# Fitting a nanobody to a Spiroplasma YlxR protein

The starting design is a nanobody that rests its CDR2 loop against a YlxR domain-containing protein from Spiroplasma, supported by CDR1, CDR3 and the framework.

Target: MVNKQIILRKDVASNKMYPKQEMIRIVKNNEGQIFIDLSKKANGRGAYLKPDPQAVEKIKKTRALERCLKVKITPEIYDLILKEINDNWD

Starting nanobody: QVKLEESGGGSVQAGGSLRLSCAASGHLSSDPYMGWFRQVPGKEREGVARIRLDVGLRWYADSVRDRFTISQDNAKNTVYLQMNSLKLEDTAIYYCTLKQRDPYDPSKFISVWGQGTQVTVSS

A model of the two together, with the target as the first chain:
Amino acid sequence: MVNKQIILRKDVASNKMYPKQEMIRIVKNNEGQIFIDLSKKANGRGAYLKPDPQAVEKIKKTRALERCLKVKITPEIYDLILKEINDNWD
Amino acid sequence: QVKLEESGGGSVQAGGSLRLSCAASGHLSSDPYMGWFRQVPGKEREGVARIRLDVGLRWYADSVRDRFTISQDNAKNTVYLQMNSLKLEDTAIYYCTLKQRDPYDPSKFISVWGQGTQVTVSS
């Protein structure tokens, strides 16, 4: 018998809990590189973000991603996240 | 050239359930997303649910979350939309979509749309 449990994580934009399968992971790896971890398997400090159209604007205003990853987030990283969200929506 | 085969639409009373299917025929490229948009005549299309097939990333519109569930069978390149607790406002034409990178220009995405499946919810 196989039981699959839904694993919930906090969405850093809304502070609400959502299934991991509905979110993207932003990771700061051990070398300090910041990237989108779609596999959710990369080592490092991670933050989860529900990829809604307004998510990037919200986390820019609150600086939630910077607090979660303990690093300044450059405009280039926000642009990468926005592109991933827009690719999802097309 | 990929084509989409849609099935599962129909009529149901409010509170009922329907299950939509969409099968992709042909080779899938990289970064494939499959899912549904819906359209009420006279209104803009809206996204309903989508799944990125290679990693299982799922998305739902707020109006359907917790009522609709998208799932995949990668062995058949098929996605399913289980629609529960249907409401009158869910009445629409549901279009299966596939978005994937263009195999001849992987920097771009291309989209394929199904012909649409009518879903009618009555009181």

Numbering runs sequentially along each chain, without an antibody scheme. The binder's Leu57, Arg58, Tyr60 and Arg65 meet the target around Gln21 and Glu22, while its Tyr33, Arg50, Arg52, Trp59, Lys99 and Phe109 face the target's acidic end, Glu84 to Asp90. All structures and binding effects here are computed, not measured. Each round modifies the baseline, the best binder so far.

## Round 1

Arg50Lys replaces a residue touching target Asn88 and Trp89, and Leu57Phe enlarges one nestled against target Glu22, Met23 and Ile24. The pair is predicted to destabilize the complex greatly. No reliable pose emerges to show which substitution is responsible.

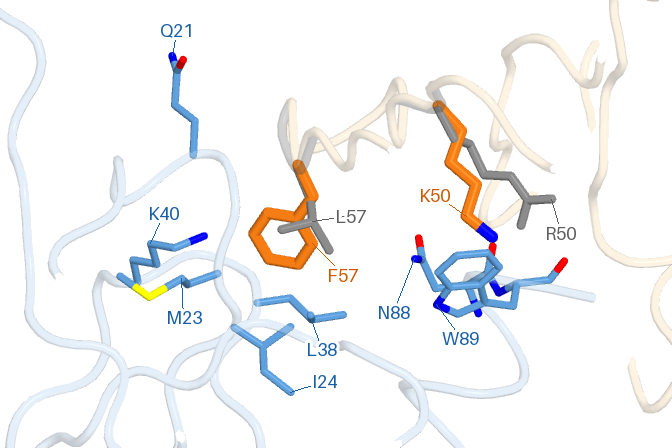
Leu57Phe and Arg50Lys, overlaid on the earlier pose near target Met23 and Asn88, with old side chains gray, new ones orange and target residues blue. Dashes in these pictures mark polar contacts in a single prediction; the discussion ignores those that don't recur across predictions.

## Round 2

Gly56Arg adds a side chain where glycine grazes target Gln21, and Leu57Tyr replaces the leucine against target Glu22 to Ile24. The modelled interaction gets far weaker. The binder's placement becomes uncertain, possibly because the added bulk crowds CDR2.

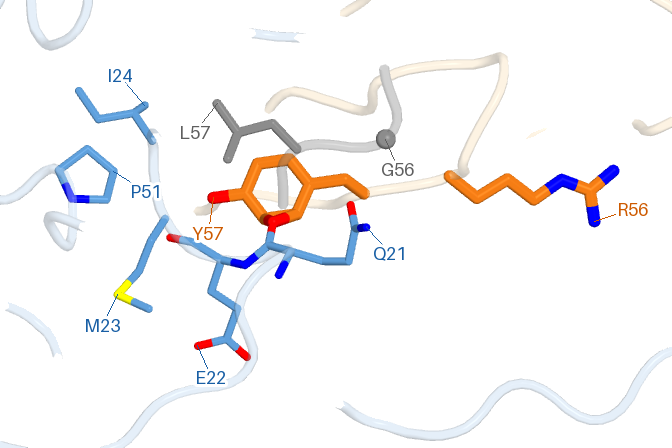
Leu57Tyr and Gly56Arg near target Gln21 to Ile24.

## Round 3

Tyr33Arg replaces a ring that hydrogen-bonds to target Glu84 and rests on Asn88; Lys99Arg changes a contact with target Asp87 and Asp90. This variant is predicted to bind more tightly and becomes the baseline.

Arg33 lies against target Asp87 and hydrogen-bonds to Asn88. Arg99 forms a salt bridge with target Asp90 and bonds to the backbone of Asp87 and Trp89. Arginine's broad, positive tip probably suits this oxygen-rich patch, though neither substitution can be credited alone.

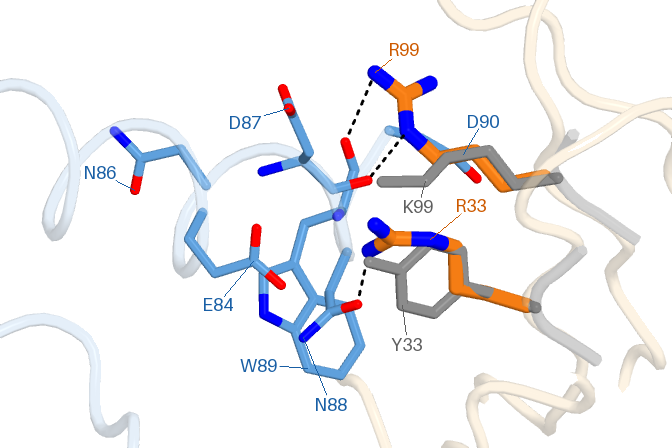
Lys99Arg and Tyr33Arg near target Asp87, Asn88 and Asp90.

## Round 4

Gly56Asn and Thr97Leu alter residues that only brush target Gln21 and Asp90, respectively. Predicted binding is about the same, so neither is kept. Asn56 stays marginal and Leu97 finds no lasting contact, suggesting that both sit at the interface's edge.

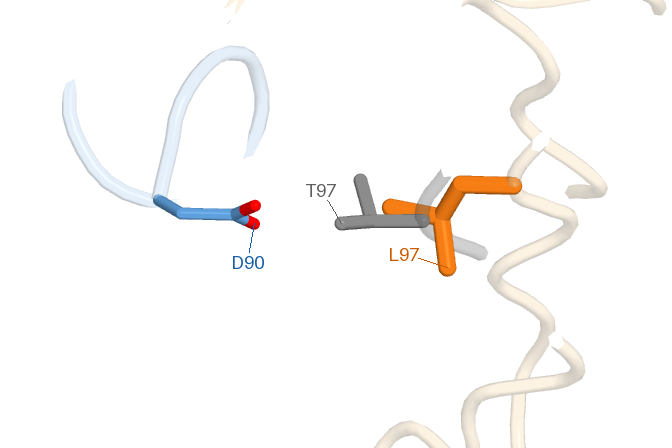
Thr97Leu beside target Asp90.

## Round 5

Arg58Tyr changes a residue hydrogen-bonded to target Gln21, and Arg101Ile one with no consistent partner. The modelled interaction holds roughly level, and the baseline stays. Tyr58 leans on Gln21 and keeps the backbone-to-backbone hydrogen bond, while Ile101 remains unengaged, which may explain the small effect.

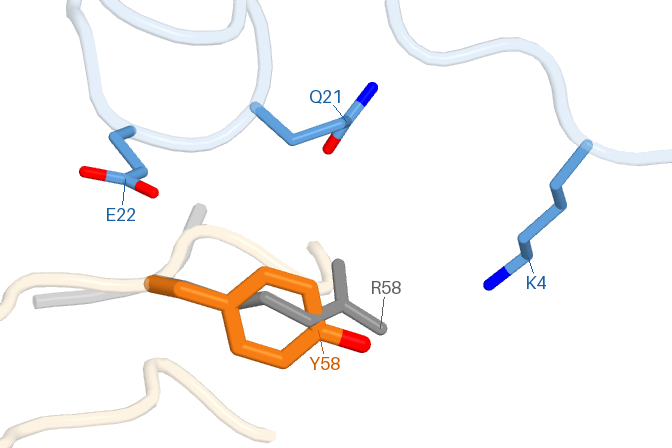
Arg58Tyr near target Lys4, Gln21 and Glu22.

## Round 6

Arg58Glu reverses the charge beside target Gln21, and Ser111Ala removes a hydroxyl bonded to target Asp90. Together they are predicted to stabilize the complex, and both carry forward.

Glu58 keeps the backbone bond and rests against Gln21, while Ala111 loses contact. The pose shifts, giving binder Arg33 hydrogen bonds to the backbone of target Asp87 and Asn88. The gain may come from this reseating.

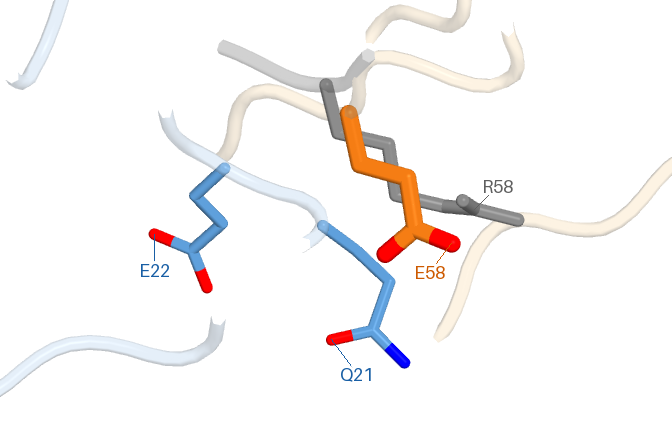
Arg58Glu beside target Gln21 and Glu22.

## Round 7

Leu57Val shortens the side chain against target Glu22 and Met23, and Phe109Ile removes the ring now on target Asp90. The variant is predicted to bind far more weakly. Lost packing is a plausible cause, but there is no dependable pose to inspect.

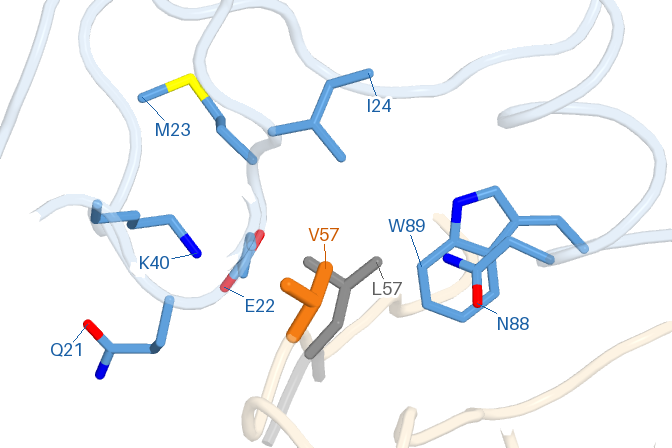
Leu57Val near target Glu22, Met23 and Ile24.

## Round 8

Glu58Ile alone replaces the glutamate lying against target Gln21. The modelled interaction gets stronger, and Ile58 joins the baseline.

The contacts are unchanged, so they do not explain the gain. Isoleucine's branched shape may favor an extended backbone suited to the Gln21 hydrogen bond, and it also removes a negative charge near target Glu22.

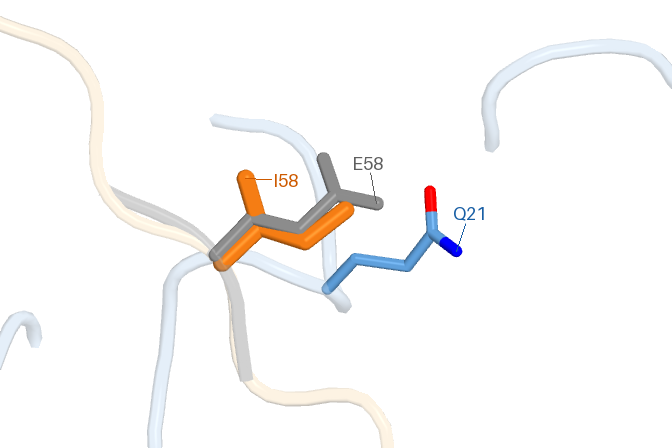
Glu58Ile beside target Gln21.

## Round 9

Arg52Tyr replaces a residue that salt-bridges target Glu84 and hydrogen-bonds to Asn88; Arg99Lys changes one bonded to target Asp90's backbone. The pair is predicted to destabilize the complex severely, leaving no convincing pose. Since the starting design accommodates Lys99, losing Arg52 is the likelier cause.

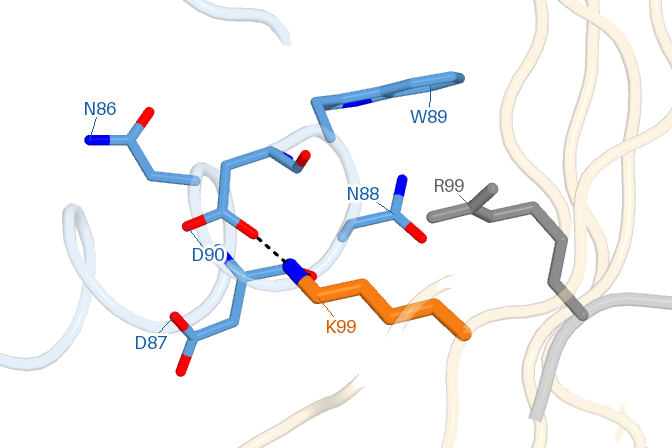
Arg99Lys near target Asp87, Trp89 and Asp90.

## Round 10

Arg33Met replaces an arginine that salt-bridges target Asp87 and bonds to the nearby backbone, while Ile58Val trims the side chain on target Gln21. Predicted binding is much weaker. Val58 keeps its contacts and adds target Glu22, but Met33 hardly reaches Asp87 or Asn88, which suggests the lost polar bonds matter most.

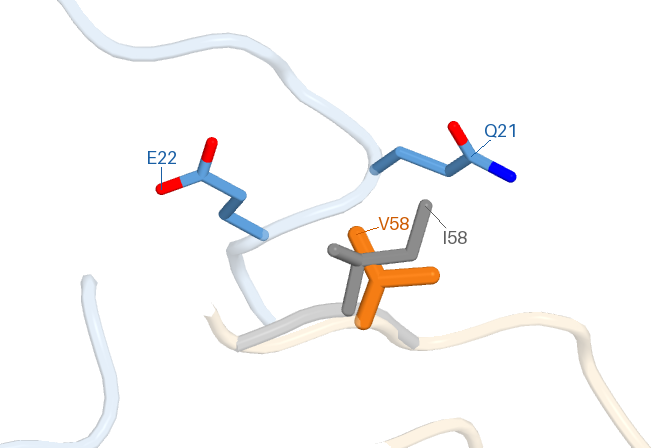
Ile58Val beside target Gln21 and Glu22.

## Round 11

Phe109Leu swaps the ring resting on target Asp90 for a smaller, branched group. The modelled interaction weakens sharply. Leu109 only skims target Asp87, and binder Arg33 loses its salt bridge there, so the ring may help position the surrounding network.

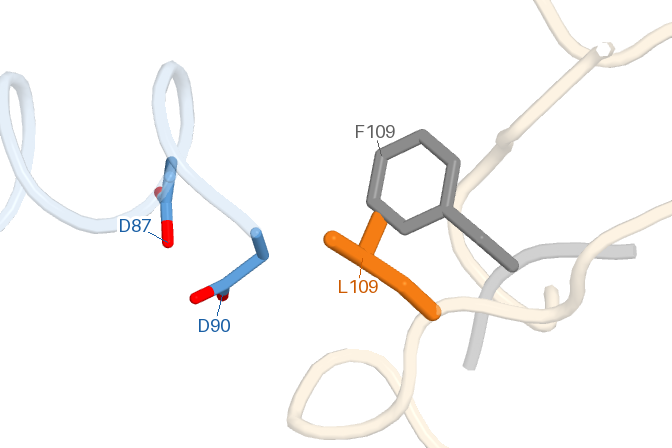
Phe109Leu near target Asp87 and Asp90.

## Round 12

Arg101Lys changes a residue that now salt-bridges target Asp87, and Phe109Lys replaces the ring on target Asp90. This design is predicted to bind more weakly. Lys109 pairs with both aspartates, but Lys101 disengages and binder Arg33 loses its salt bridge. The new charge pairs apparently fail to repay those losses.

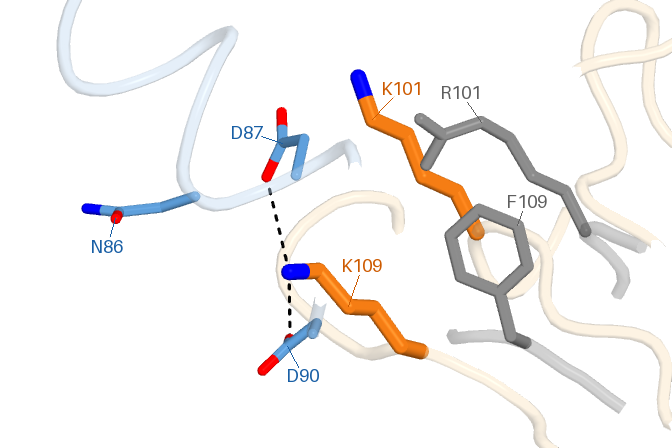
Phe109Lys and Arg101Lys near target Asp87 and Asp90.

## Round 13

Ile58Trp puts the largest side chain where isoleucine meets target Gln21. It is predicted to destabilize the complex greatly, and the binder cannot be placed reliably. Tyrosine seemed tolerable in an earlier baseline, but tryptophan's double ring may be too bulky.

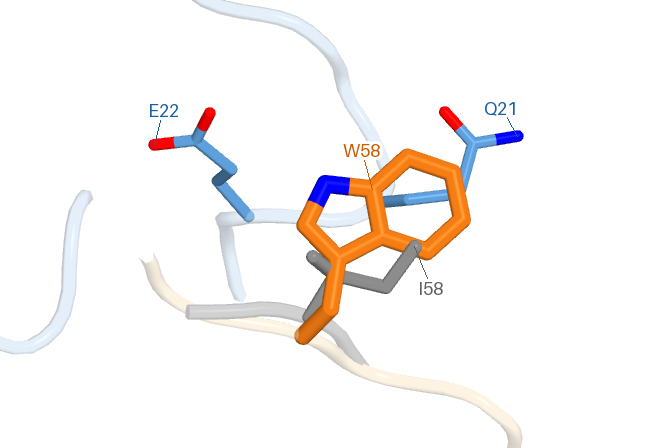
Ile58Trp beside target Gln21 and Glu22.

## Round 14

Trp59Leu and Phe109His replace the rings against target Trp89 and Asp90, respectively. The modelled interaction gets far weaker, with no trustworthy pose. Both substitutions shrink hydrophobic surfaces, and either could be responsible.

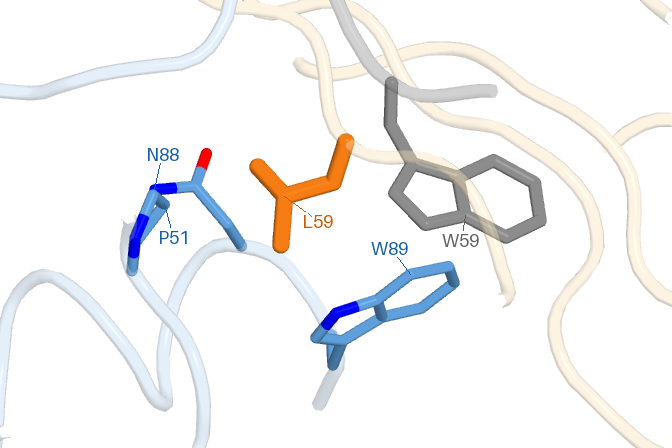
Trp59Leu near target Pro51, Asn88 and Trp89.

## Round 15

Arg50Asn shortens a binder residue hydrogen-bonded to target Asn88's side chain and backbone. Weaker binding is predicted. Asn50 makes no lasting contact, probably for lack of reach, and binder Arg33 again loses its salt bridge.

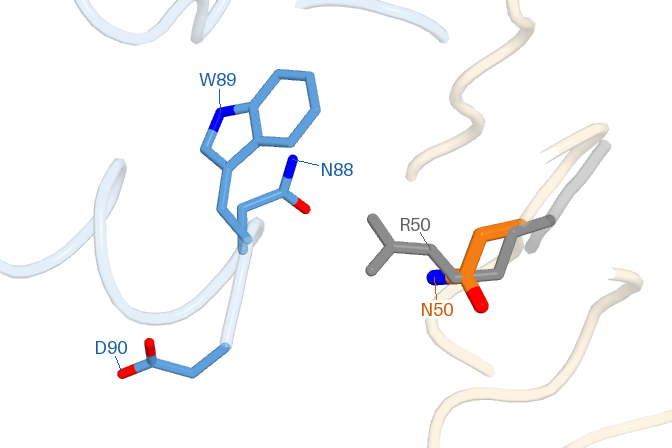
Arg50Asn near target Asn88, Trp89 and Asp90.

## Round 16

Ile58Leu reshapes the side chain on target Gln21, and Trp59Tyr shrinks the ring on target Trp89. They are predicted to destabilize the complex. Both new residues keep their partners, but binder Arg33 loses its salt bridge and its bond to target Asn88's backbone, hinting that shape changes here travel across the interface.

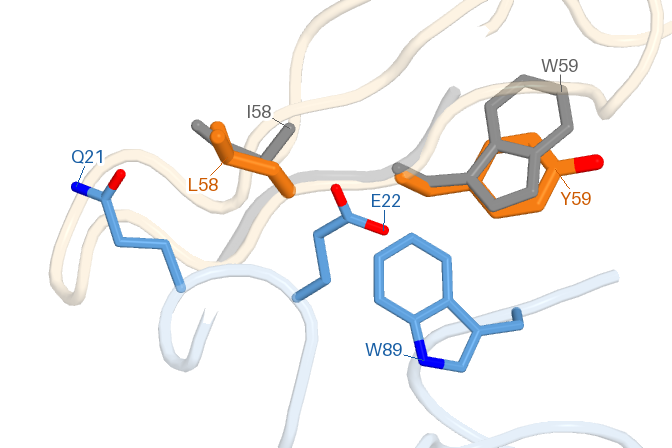
Ile58Leu and Trp59Tyr near target Gln21, Glu22 and Trp89.

## What this target wants

The best design comes from round 8 and carries Tyr33Arg, Arg58Ile, Lys99Arg and Ser111Ala. It is predicted to bind far more tightly than the start, with moderate confidence in the modelled interface.

Final nanobody: QVKLEESGGGSVQAGGSLRLSCAASGHLSSDPRMGWFRQVPGKEREGVARIRLDVGLIWYADSVRDRFTISQDNAKNTVYLQMNSLKLEDTAIYYCTLRQRDPYDPSKFIAVWGQGTQVTVSS

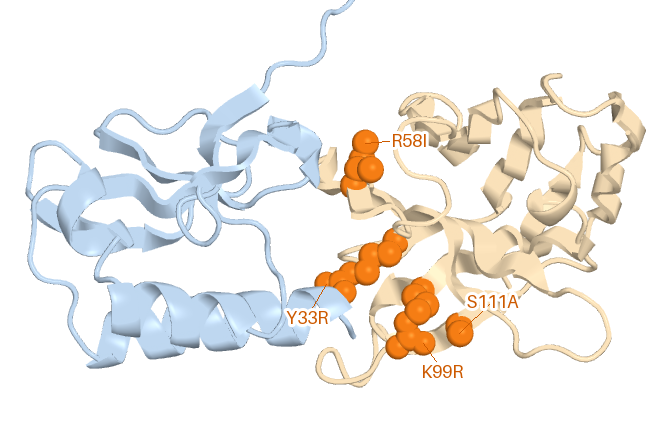
The final complex, with the target pale blue, the binder pale orange and side chains that differ from the start as orange spheres.

The predictions favor long, positive hydrogen-bond donors facing the target's acidic end: arginines at binder positions 33, 50, 52 and 99, although only Arg50 is tested alone. Binder Arg33's salt bridge to target Asp87 is worth watching, since it vanishes in several variants with weaker predicted binding.

They also favor well-fitted hydrophobic side chains. The clearest cases are Ile58, which bonds backbone to backbone with target Gln21, and Phe109 on target Asp90. Paired substitutions also support keeping Leu57 against target Glu22 and Met23, and Trp59 against target Trp89.

The changes to avoid in the binder appear to be shortening those arginines, resizing Leu57, putting tryptophan at 58 and replacing the rings at 59 and 109, even when the replacement offers new salt bridges.